# Reading a nanobody's interface with Atg101

The starting design is a 113-residue nanobody, modelled with its CDR1 loop lying across a strand and the neighboring helices of its target, autophagy-related protein 101 (Atg101) from Eurotiomycetidae fungi. Every structure and binding outcome here is computed, not measured.

Target sequence: MEPRKTPPEYFLEIFADTTHVRDVLKGVLNLIFFHRYFPSIRPVTFDVLDFTLPAINDADLETLIESRVSSLVRQHLSSAAGQDGQIVGGGGGVRGRIAVEFYEKKRRRSGHWFGGLTGKGDEEVCWEIWTLDVTIATPRTESERAKVRKAMGNMLQKAALKILSVVNRDKDHIPPITTSDSNPFPYRIVVNPRADGWGNRMGLY

Starting nanobody: EVQLVESGGGVVQPGGSLRLSCVASRILVFLRIMAWYRQTPGNQRDWLATIDTDGSTKYADSVKGRFTVSRDNAKNTVYLQMNSLRPEDTALYYCRDNTLGYWGQGTLVTVSS

In silico complex, binder last:
């Protein structure tokens, strides 16, 4: 039996309020991609809170990130409104997840002509996963808003440090880079991947 | 607005030492390739030292062995330790974010007897 090789999976705890959650998520996602998008040659900037972060200058990636972040926020807010009316107070019920998955394409030319692999074309093999656990707050007073703003800034610095620590430490699993002018690795951004199953599947199909 | 603010310049005798600091706003120095340059009047800015995101460093031959670049991520600050200073080290010293091209305003170092 071919042993199931699970790719490394990294987790980030993300905290934001309703005003900043889109920009915080975009900032963190852009930073992950900045370190895993090959070749990386011309960074752009992304402003979030009191920070200016590097990002990849790729319009398709930017559009994908925006679409997935918007989807998470809509789903997360809808779920939270059905509980105690407070996103912060909803604890586990207000948590959302967003995952980034990096793949490599494997072409099976020699395997294909043996017949045993006929009917299979290219396949994508996942080599790294990042999972962001998101909690959204709704501060009620100016004092609470100030405290949440500071907490978001501190969290973002910690997330950036963790991303950097991981990307500097863990490089040996990255597939060989065979191109010099474009990113060779397909990627997916998955909103609310299967954590418990039925909560995310209800009535959506 | 991104700001890089250098400090620690001054007047020092030959053979002396100084430590320059560069405090950053908005950017996180641990996410950047940070560098030190210097400039004398009428000349282009000369590269001196670089610290990469993984902490690896590179130096120009003119300062290798005398200057050390480092950083403190908690203070969001990059340092240049300058030892065995010579009169030809007299210049305006700049911090730069080499990833995105931001420059500081500079701090003056004068090495004179």
């Amino acid at each position: 039996m071919e042993p199931r090789k699970t790719p490394p999976e990294y987790f980030l705890e993300i905290f934001a309020d309703t005003t900043h959650v889109r920009d915080v998520l975009k900032g963190v996602l852009n930073l992950i991609f900045f370190h895993r998008y090959f070749p990386s040659i011309r960074p752009v900037t992304f402003d979030v809170l009191d920070f200016t972060l590097p990002a990849i200058n790729d319009a398709d990636l930017e559009t994908l990130i925006e679409s997935r972040v918007s989807s998470l926020v809509r789903q997360h807010l809808s779920s939270a409104a059905g509980q105690d009316g407070q996103i912060v107070g909803g604890g586990g019920g207000v948590r959302g997840r967003i995952a980034v998955e990096f793949y490599e394409k494997k072409r099976r030319r020699s395997g294909h002509w043996f017949g045993g692999l006929t009917g299979k074309g290219d396949e994508e093999v996942c080599w790294e996963i990042w999972t962001l656990d998101v909690t959204i707050a709704t501060p009620r007073t100016e004092s609470e808003r100030a405290k949440v703003r500071k907490a978001m800034g501190n969290m973002l610095q910690k997330a950036a440090l963790k991303i950097l620590s991981v990307v500097n430490r863990d490089k040996d699993h990255i597939p060989p880079i065979t191109t010099s002018d474009s990113n060779p690795f397909p990627y997916r951004i998955v909103v609310n991947p299967r954590a418990d199953g039925w909560g995310n599947r209800m009535g959506l199909y | 607005e991104v700001q890089l603010v250098e400090s620690g310049g001054g007047v020092v005798q030959p053979g002396g030492s100084l430590r320059l600091s560069c405090v950053a706003s908005r950017i996180l120095v641990f996410l950047r390739i940070m560098a030190w340059y210097r400039q004398t009047p009428g000349n282009q800015r000369d590269w001196l030292a670089t610290i990469d995101t993984d902490g690896s460093t590179k130096y120009a031959d003119s300062v290798k062995g005398r200057f050390t670049v480092s950083r403190d991520n908690a203070k969001n600050t990059v340092y240049l330790q300058m030892n065995s200073l010579r009169p030809e080290d007299t210049a305006l010293y700049y911090c730069r974010d080499n990833t995105l091209g931001y420059w500081g305003q500079g701090t003056l170092v004068t090495v004179s007897s």

Numbering runs sequentially along each chain, without an antibody scheme. In CDR1, R26 hydrogen-bonds to the backbone of target L49 and F51, rests against D50 and F51, and bonds to target T52, including backbone to backbone. Binder R32 also bonds to the T52 backbone, while framework V2 leans on that residue.

The greasier part of CDR1 faces the helices. Binder L28 meets target F51 and Q157, binder F30 covers target A160, L161 and L164, and binder L31 touches the target's own L31. From CDR3, L100 reaches target P43 and T45. All substitutions are in the nanobody, and each design is built from the best design so far.

## CDR1 across the strand and helices

Design 1, R26I/L31S/R32W, is predicted to be strongly unfavorable for binding. Isoleucine and tryptophan cannot reproduce the arginines' hydrogen bonding around target L49 to T52, and serine offers little to the target's L31. The variant has no reliable docking position, so these explanations are inferences from the starting contacts.

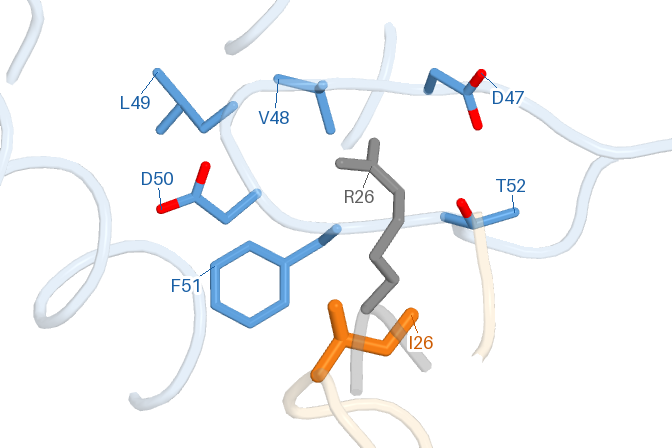
R26I is overlaid on the earlier pose beside target D47 to T52, with the old side chain gray, the new one orange and target residues blue. In every panel, a dashed line is a polar contact in that particular model; the description keeps to bonds found in a majority of the models.

For design 2, F30L/R32P/N98G, the computed result is a large loss relative to the start. Its placement is uncertain, but leucine would cover less of the target's A160 to L164 patch than F30, and proline cannot donate R32's hydrogen bond. N98, in CDR3, has no stable target contact, though glycine could loosen that loop.

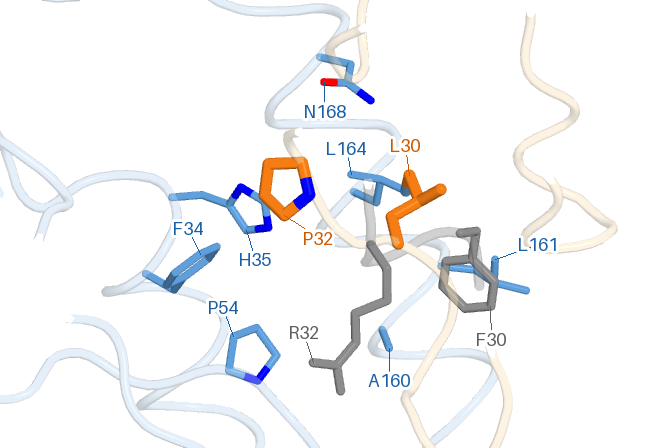
F30L and R32P are shown with target F34, P54, A160, L161 and L164.

Design 3, R26H/F30H/T53V, is expected to come out far behind the start. Histidine is shorter than arginine and more polar than phenylalanine, so it may suit neither the target backbone at L49 and F51 nor the hydrophobic helix. Binder T53, in CDR2, only grazes target L164 and N168 beforehand. The new contacts cannot be assigned with confidence.

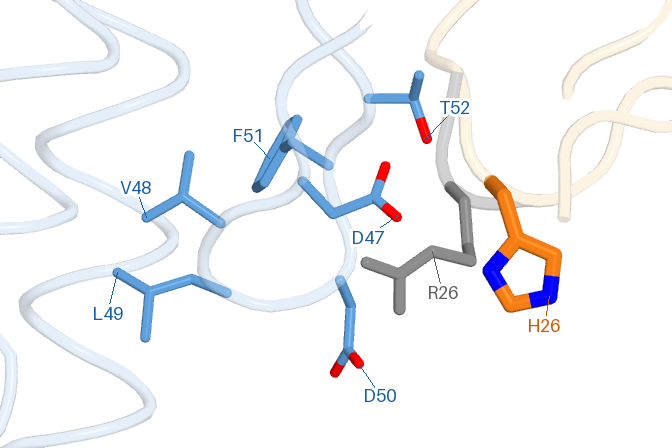
R26H is shown beside target D47 to T52.

## Hydrophobic contacts and the flanking loops

Once F30V/L100W is made in design 4, the predicted interaction is severely undermined, and no dependable pose emerges. Both positions stay hydrophobic but change size. Valine may fall short of the helix that F30 covers, while tryptophan may crowd the spot where L100 meets target P43 and T45.

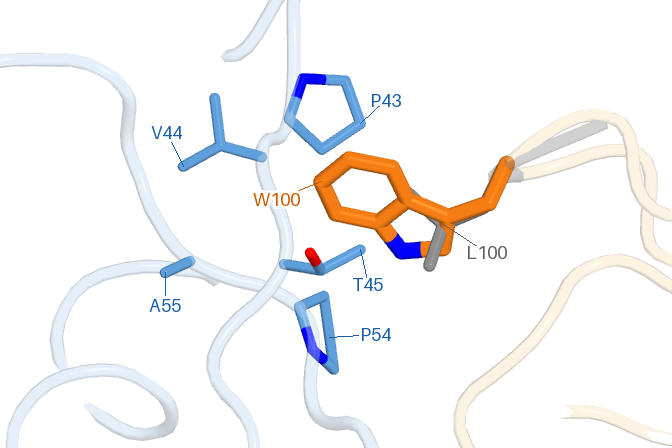
L100W is overlaid on the earlier pose near target P43, T45 and P54.

The prediction for design 5, R26M/T53L, is very unfavorable. Methionine is long and flexible like arginine, but its side chain cannot donate hydrogen bonds to target L49 and F51. Leucine adds bulk where binder T53 skims the helix. With the complex unresolved, either change could be responsible.

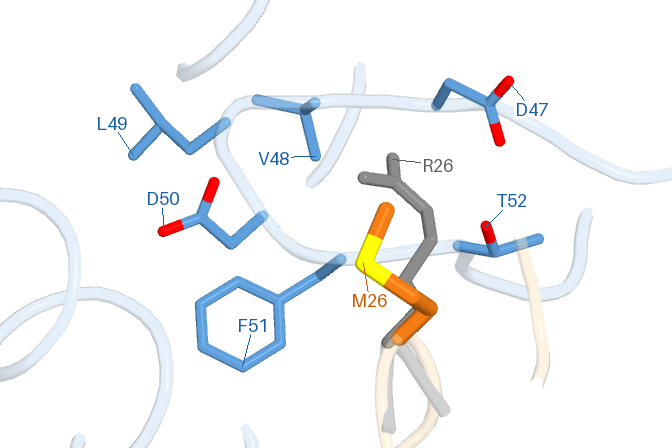
R26M is overlaid on the earlier pose along target D47 to T52.

Design 6, I27A/G101D, is predicted to be strongly favorable for binding, and both substitutions carry forward. Alanine gives up I27's faint touch on target T52, and CDR3 position 101 has no lasting contact as either glycine or aspartate, so direct contacts do not explain the gain.

The differences appear elsewhere. Binder L31 and T53 now rest against target L164, and L100 reaches target P54. In this model, R26 also forms a salt bridge with target D47. The substitutions may let the loops settle more snugly, though their separate roles are unknown.

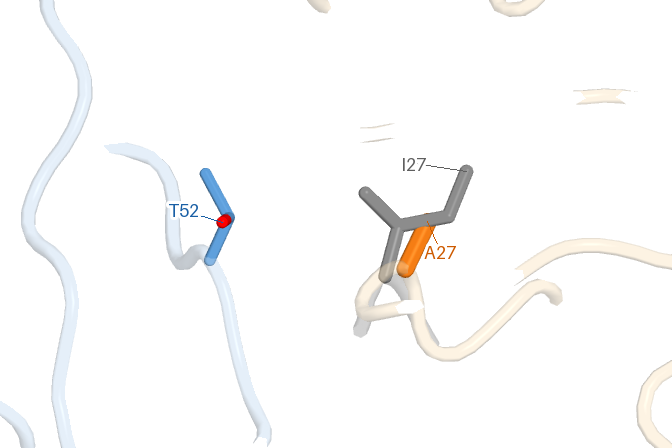
I27A is shown next to target T52.

## Around the target's D47 to T52 segment

For design 7, R26N/L31S/L100W, the modelled result is a large loss relative to design 6, now the best design so far. Asparagine cannot keep the salt bridge to target D47, serine removes hydrophobic bulk facing target L31, A160 and L164, and tryptophan may fit poorly between target P43 and P54. There is no trustworthy pose to check these ideas against.

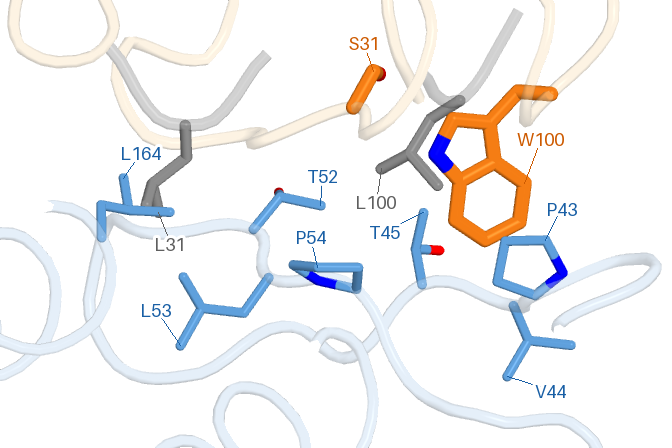
L100W and L31S are shown with target P43, T45, P54 and L164.

Design 8, R26Y/L28E, is expected to land far behind design 6, with no clear binding position. Tyrosine puts a rigid, neutral ring where arginine pairs with target D47. Glutamate brings a charge to L28's place against target F51 and Q157, where shedding its water is probably costly.

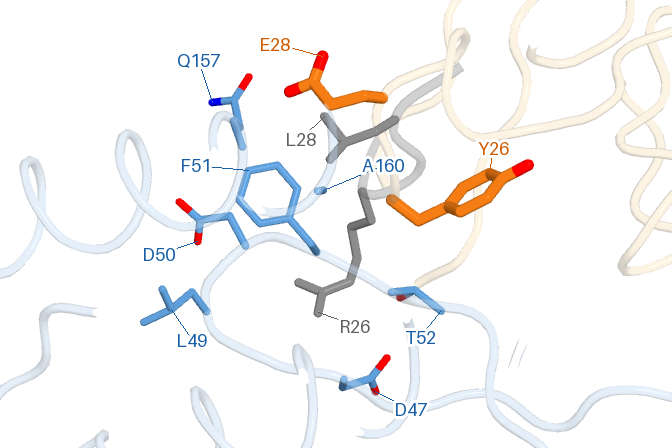
R26Y and L28E are overlaid on the earlier pose near target D47, F51, T52 and Q157.

With R26D/F30M/L100M in design 9, the computed interaction is greatly weakened and its geometry is uncertain. Aspartate reverses the charge beside target D47 and D50, making repulsion plausible. The methionines remain greasy, but may not match the fit of F30 against target A160 and L161, or of L100 against target P43, T45 and P54.

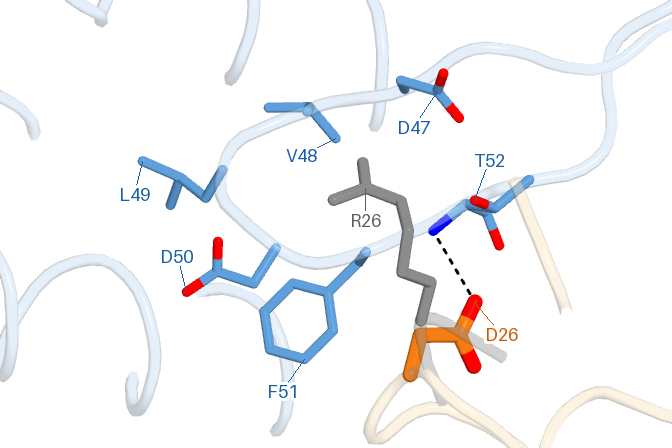
R26D is shown with target D47 to T52.

## The helix face from Q157 to N168

The call on design 10, L28W/T99L/Y102R, is unfavorable for predicted binding. W28 keeps leucine's contacts with target F51 and Q157 and adds L53, L156 and A160, while F30 gains target Q157. In CDR3, position 99 trades target F34 for P43, and R102 loses tyrosine's light touch on target T45 and T52.

Meanwhile, the unchanged R26 loses its hydrogen bonds to the target's L49 and F51 backbone, along with its packing against F51. One reading is that the larger W28 displaces it: new contacts at one position can cost a neighbor more valuable ones.

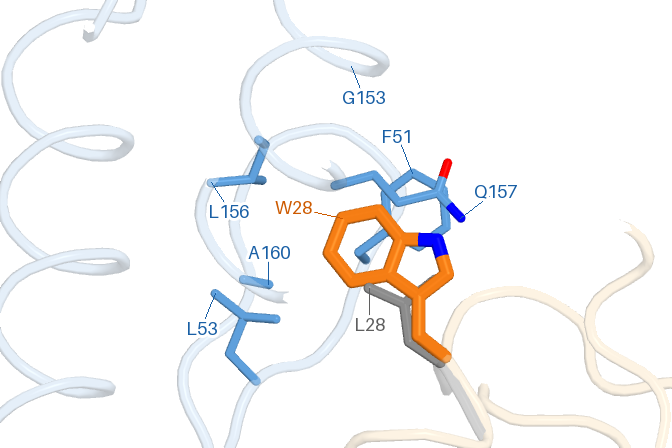
L28W is shown among target F51, L53, L156, Q157 and A160.

Design 11, F30I/T53F/N98L, is predicted to be highly unfavorable and cannot be placed reliably. It removes a ring facing target A160 and L161 and adds one where the small T53 meets target L164, perhaps leaving a gap beside a bulge. N98 has no persistent contact to lose.

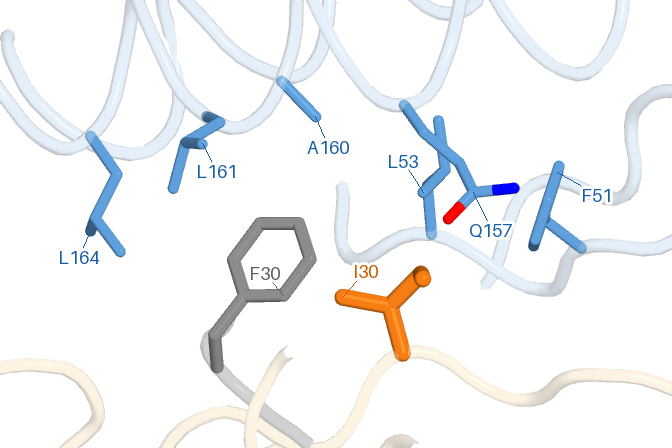
F30I is overlaid on the earlier pose near target Q157, A160, L161 and L164.

For design 12, F30I/R32I, the computed result is a steep loss against design 6. The pose is unclear, but branched isoleucine may cover the helix less well than a flat ring. At position 32, its side chain cannot hydrogen-bond to target T52.

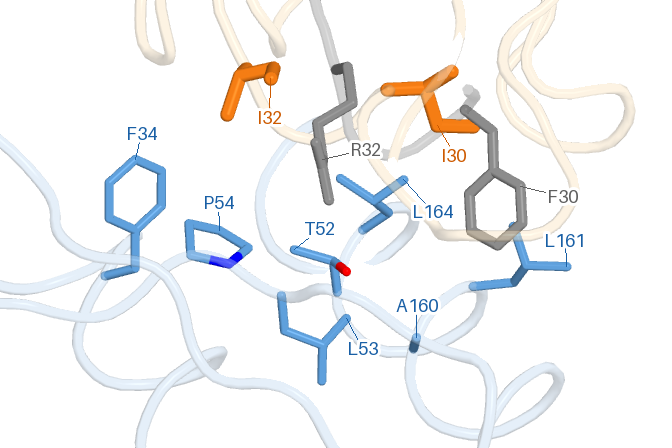
F30I and R32I are shown with target T52, P54, A160 and L161.

Design 13, F30L/R32P, is expected to trail design 6 by a wide margin. This pair appears in design 2 as well, and it again yields no convincing complex, now without N98G. Leucine may underfill the site at target A160 and L161, while proline removes the bond to target T52 and may distort CDR1.

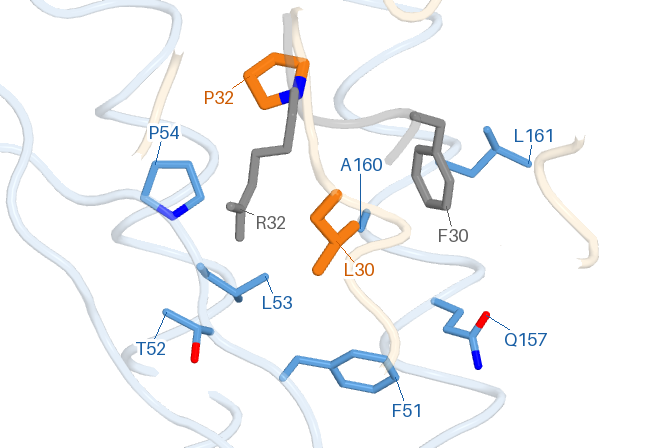
F30L and R32P are overlaid on the earlier pose near target T52, P54, A160 and L161.

Once F30H/D54S is made in design 14, predicted binding is sharply undermined, leaving the nanobody's position in doubt. Histidine keeps a ring but presents polar nitrogens to nonpolar target A160 and L161. In CDR2, serine may lose D54's contact with target N168.

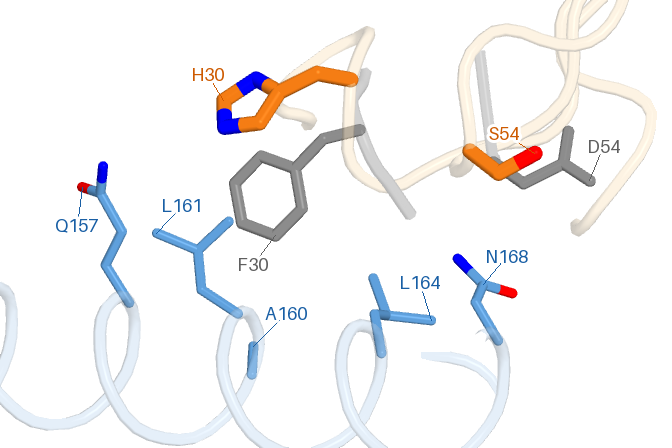
F30H and D54S are shown along the target helix from Q157 to N168.

## Along the F51 to P54 strand

The prediction for design 15, R26K/Y102H, is strongly unfavorable, with no settled pose. Lysine keeps the positive charge but lacks arginine's flat guanidinium group, which can donate hydrogen bonds in several directions. Since Y102 only brushes target T45 and T52, disruption of R26's network is the likelier cause, although the design does not isolate it.

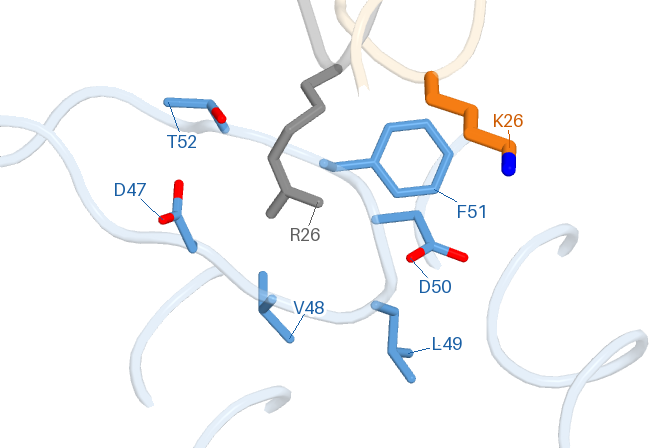
R26K is shown beside target D47 to T52.

Design 16, A27I/R32N/N98E, is predicted to be far more favorable than design 6 and becomes the best design so far, keeping all three substitutions. Position 27 returns to isoleucine and its slight contact with target T52. N32 gives up arginine's hydrogen bond to T52 and just grazes target P54. E98, like N98, makes no stable contact, and binder L31 loses target L164.

These contacts do not account for the gain, and a change in loop shape or charge balance is only a possibility. The design does show that R32's hydrogen bond is dispensable in this setting, so its loss alone is a weak explanation for the earlier results.

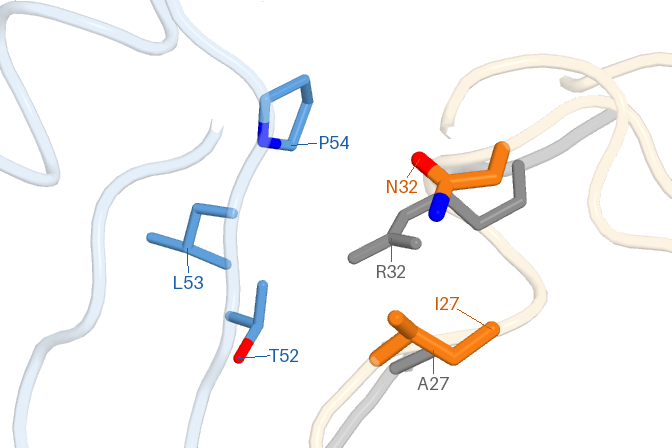
R32N and A27I are shown with target T52, L53 and P54.

For design 17, L28P/D101G, the modelled result is a loss relative to design 16. Proline keeps leucine's contact with target F51 but not Q157, and binder L31 loses target A160. F30 picks up target Q157 and binder T53 hydrogen-bonds to target N168, evidently without making up the difference. Position 101 has no regular contact either way, so any effect of removing aspartate is probably indirect.

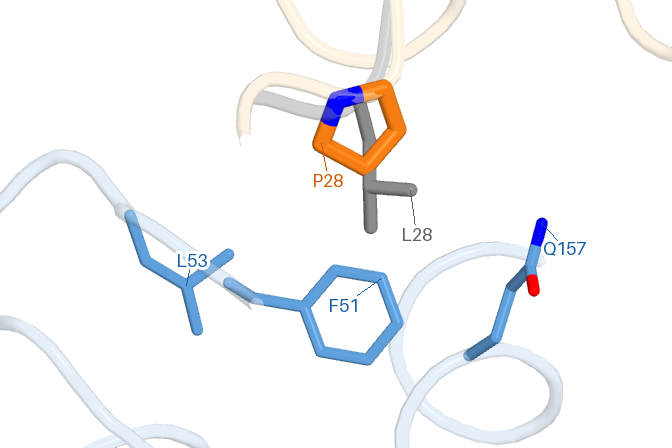
L28P is shown with target F51, L53 and Q157.

## CDR2 and CDR3 near target F34

Design 18, N32S/T53F/T99V, is expected to fall far behind design 16. S32 loses the faint contact with target P54. F53 keeps target L164, adds F34 and H35, and makes a backbone hydrogen bond with N168. V99 keeps target F34 and adds P43. The added contacts leave the loss unexplained, though accommodating a bulky ring could strain the overall fit.

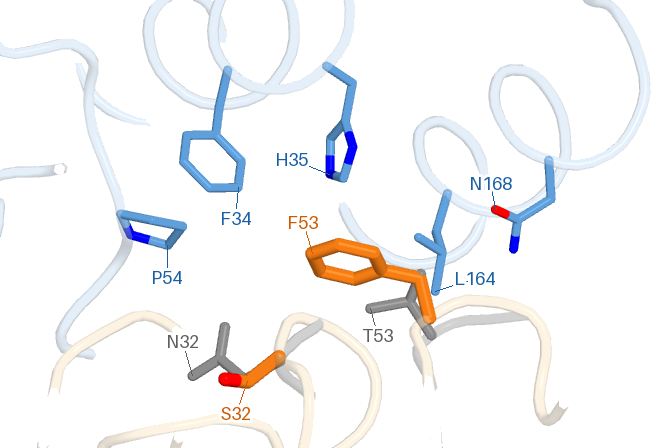
T53F and N32S are shown with target F34, H35, P54, L164 and N168.

## What this target wants

The best design overall is design 16, predicted to bind far better than the start and modelled with a confident interface. Because position 27 has reverted, its net change is R32N/N98E/G101D.

Final nanobody: EVQLVESGGGVVQPGGSLRLSCVASRILVFLNIMAWYRQTPGNQRDWLATIDTDGSTKYADSVKGRFTVSRDNAKNTVYLQMNSLRPEDTALYYCRDETLDYWGQGTLVTVSS

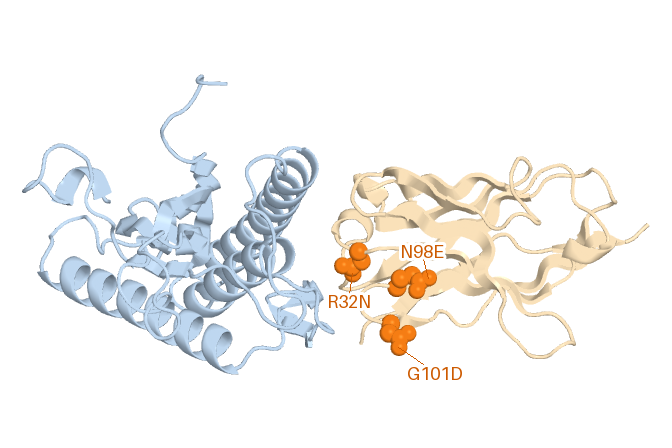
The final complex shows the target in pale blue and the binder in pale orange, with the R32N, N98E and G101D side chains as orange spheres.

The predictions favor arginine at binder position 26, pairing with target D47 and hydrogen-bonding to L49, F51 and T52. Beside it they favor a closely fitted hydrophobic group: L28 against target F51 and Q157, F30 across target A160, L161 and L164, and L31 against target L31 and A160. Every design replacing R26 or F30 fares much worse, though always with other substitutions present.

Around that core, modest side chains appear to suit the surface: V2 at target T52, T53 at target L164, D54 at target N168, T99 at target F34, and L100 at target P43, T45 and P54. The favored combination also includes N32, E98 and D101, which make little or no direct contact.

The predictions argue against polar replacements in the hydrophobic group, proline at 28 or 32, and large rings at 28, 53 or 100. On this surface, extra contacts do not by themselves mean better predicted binding.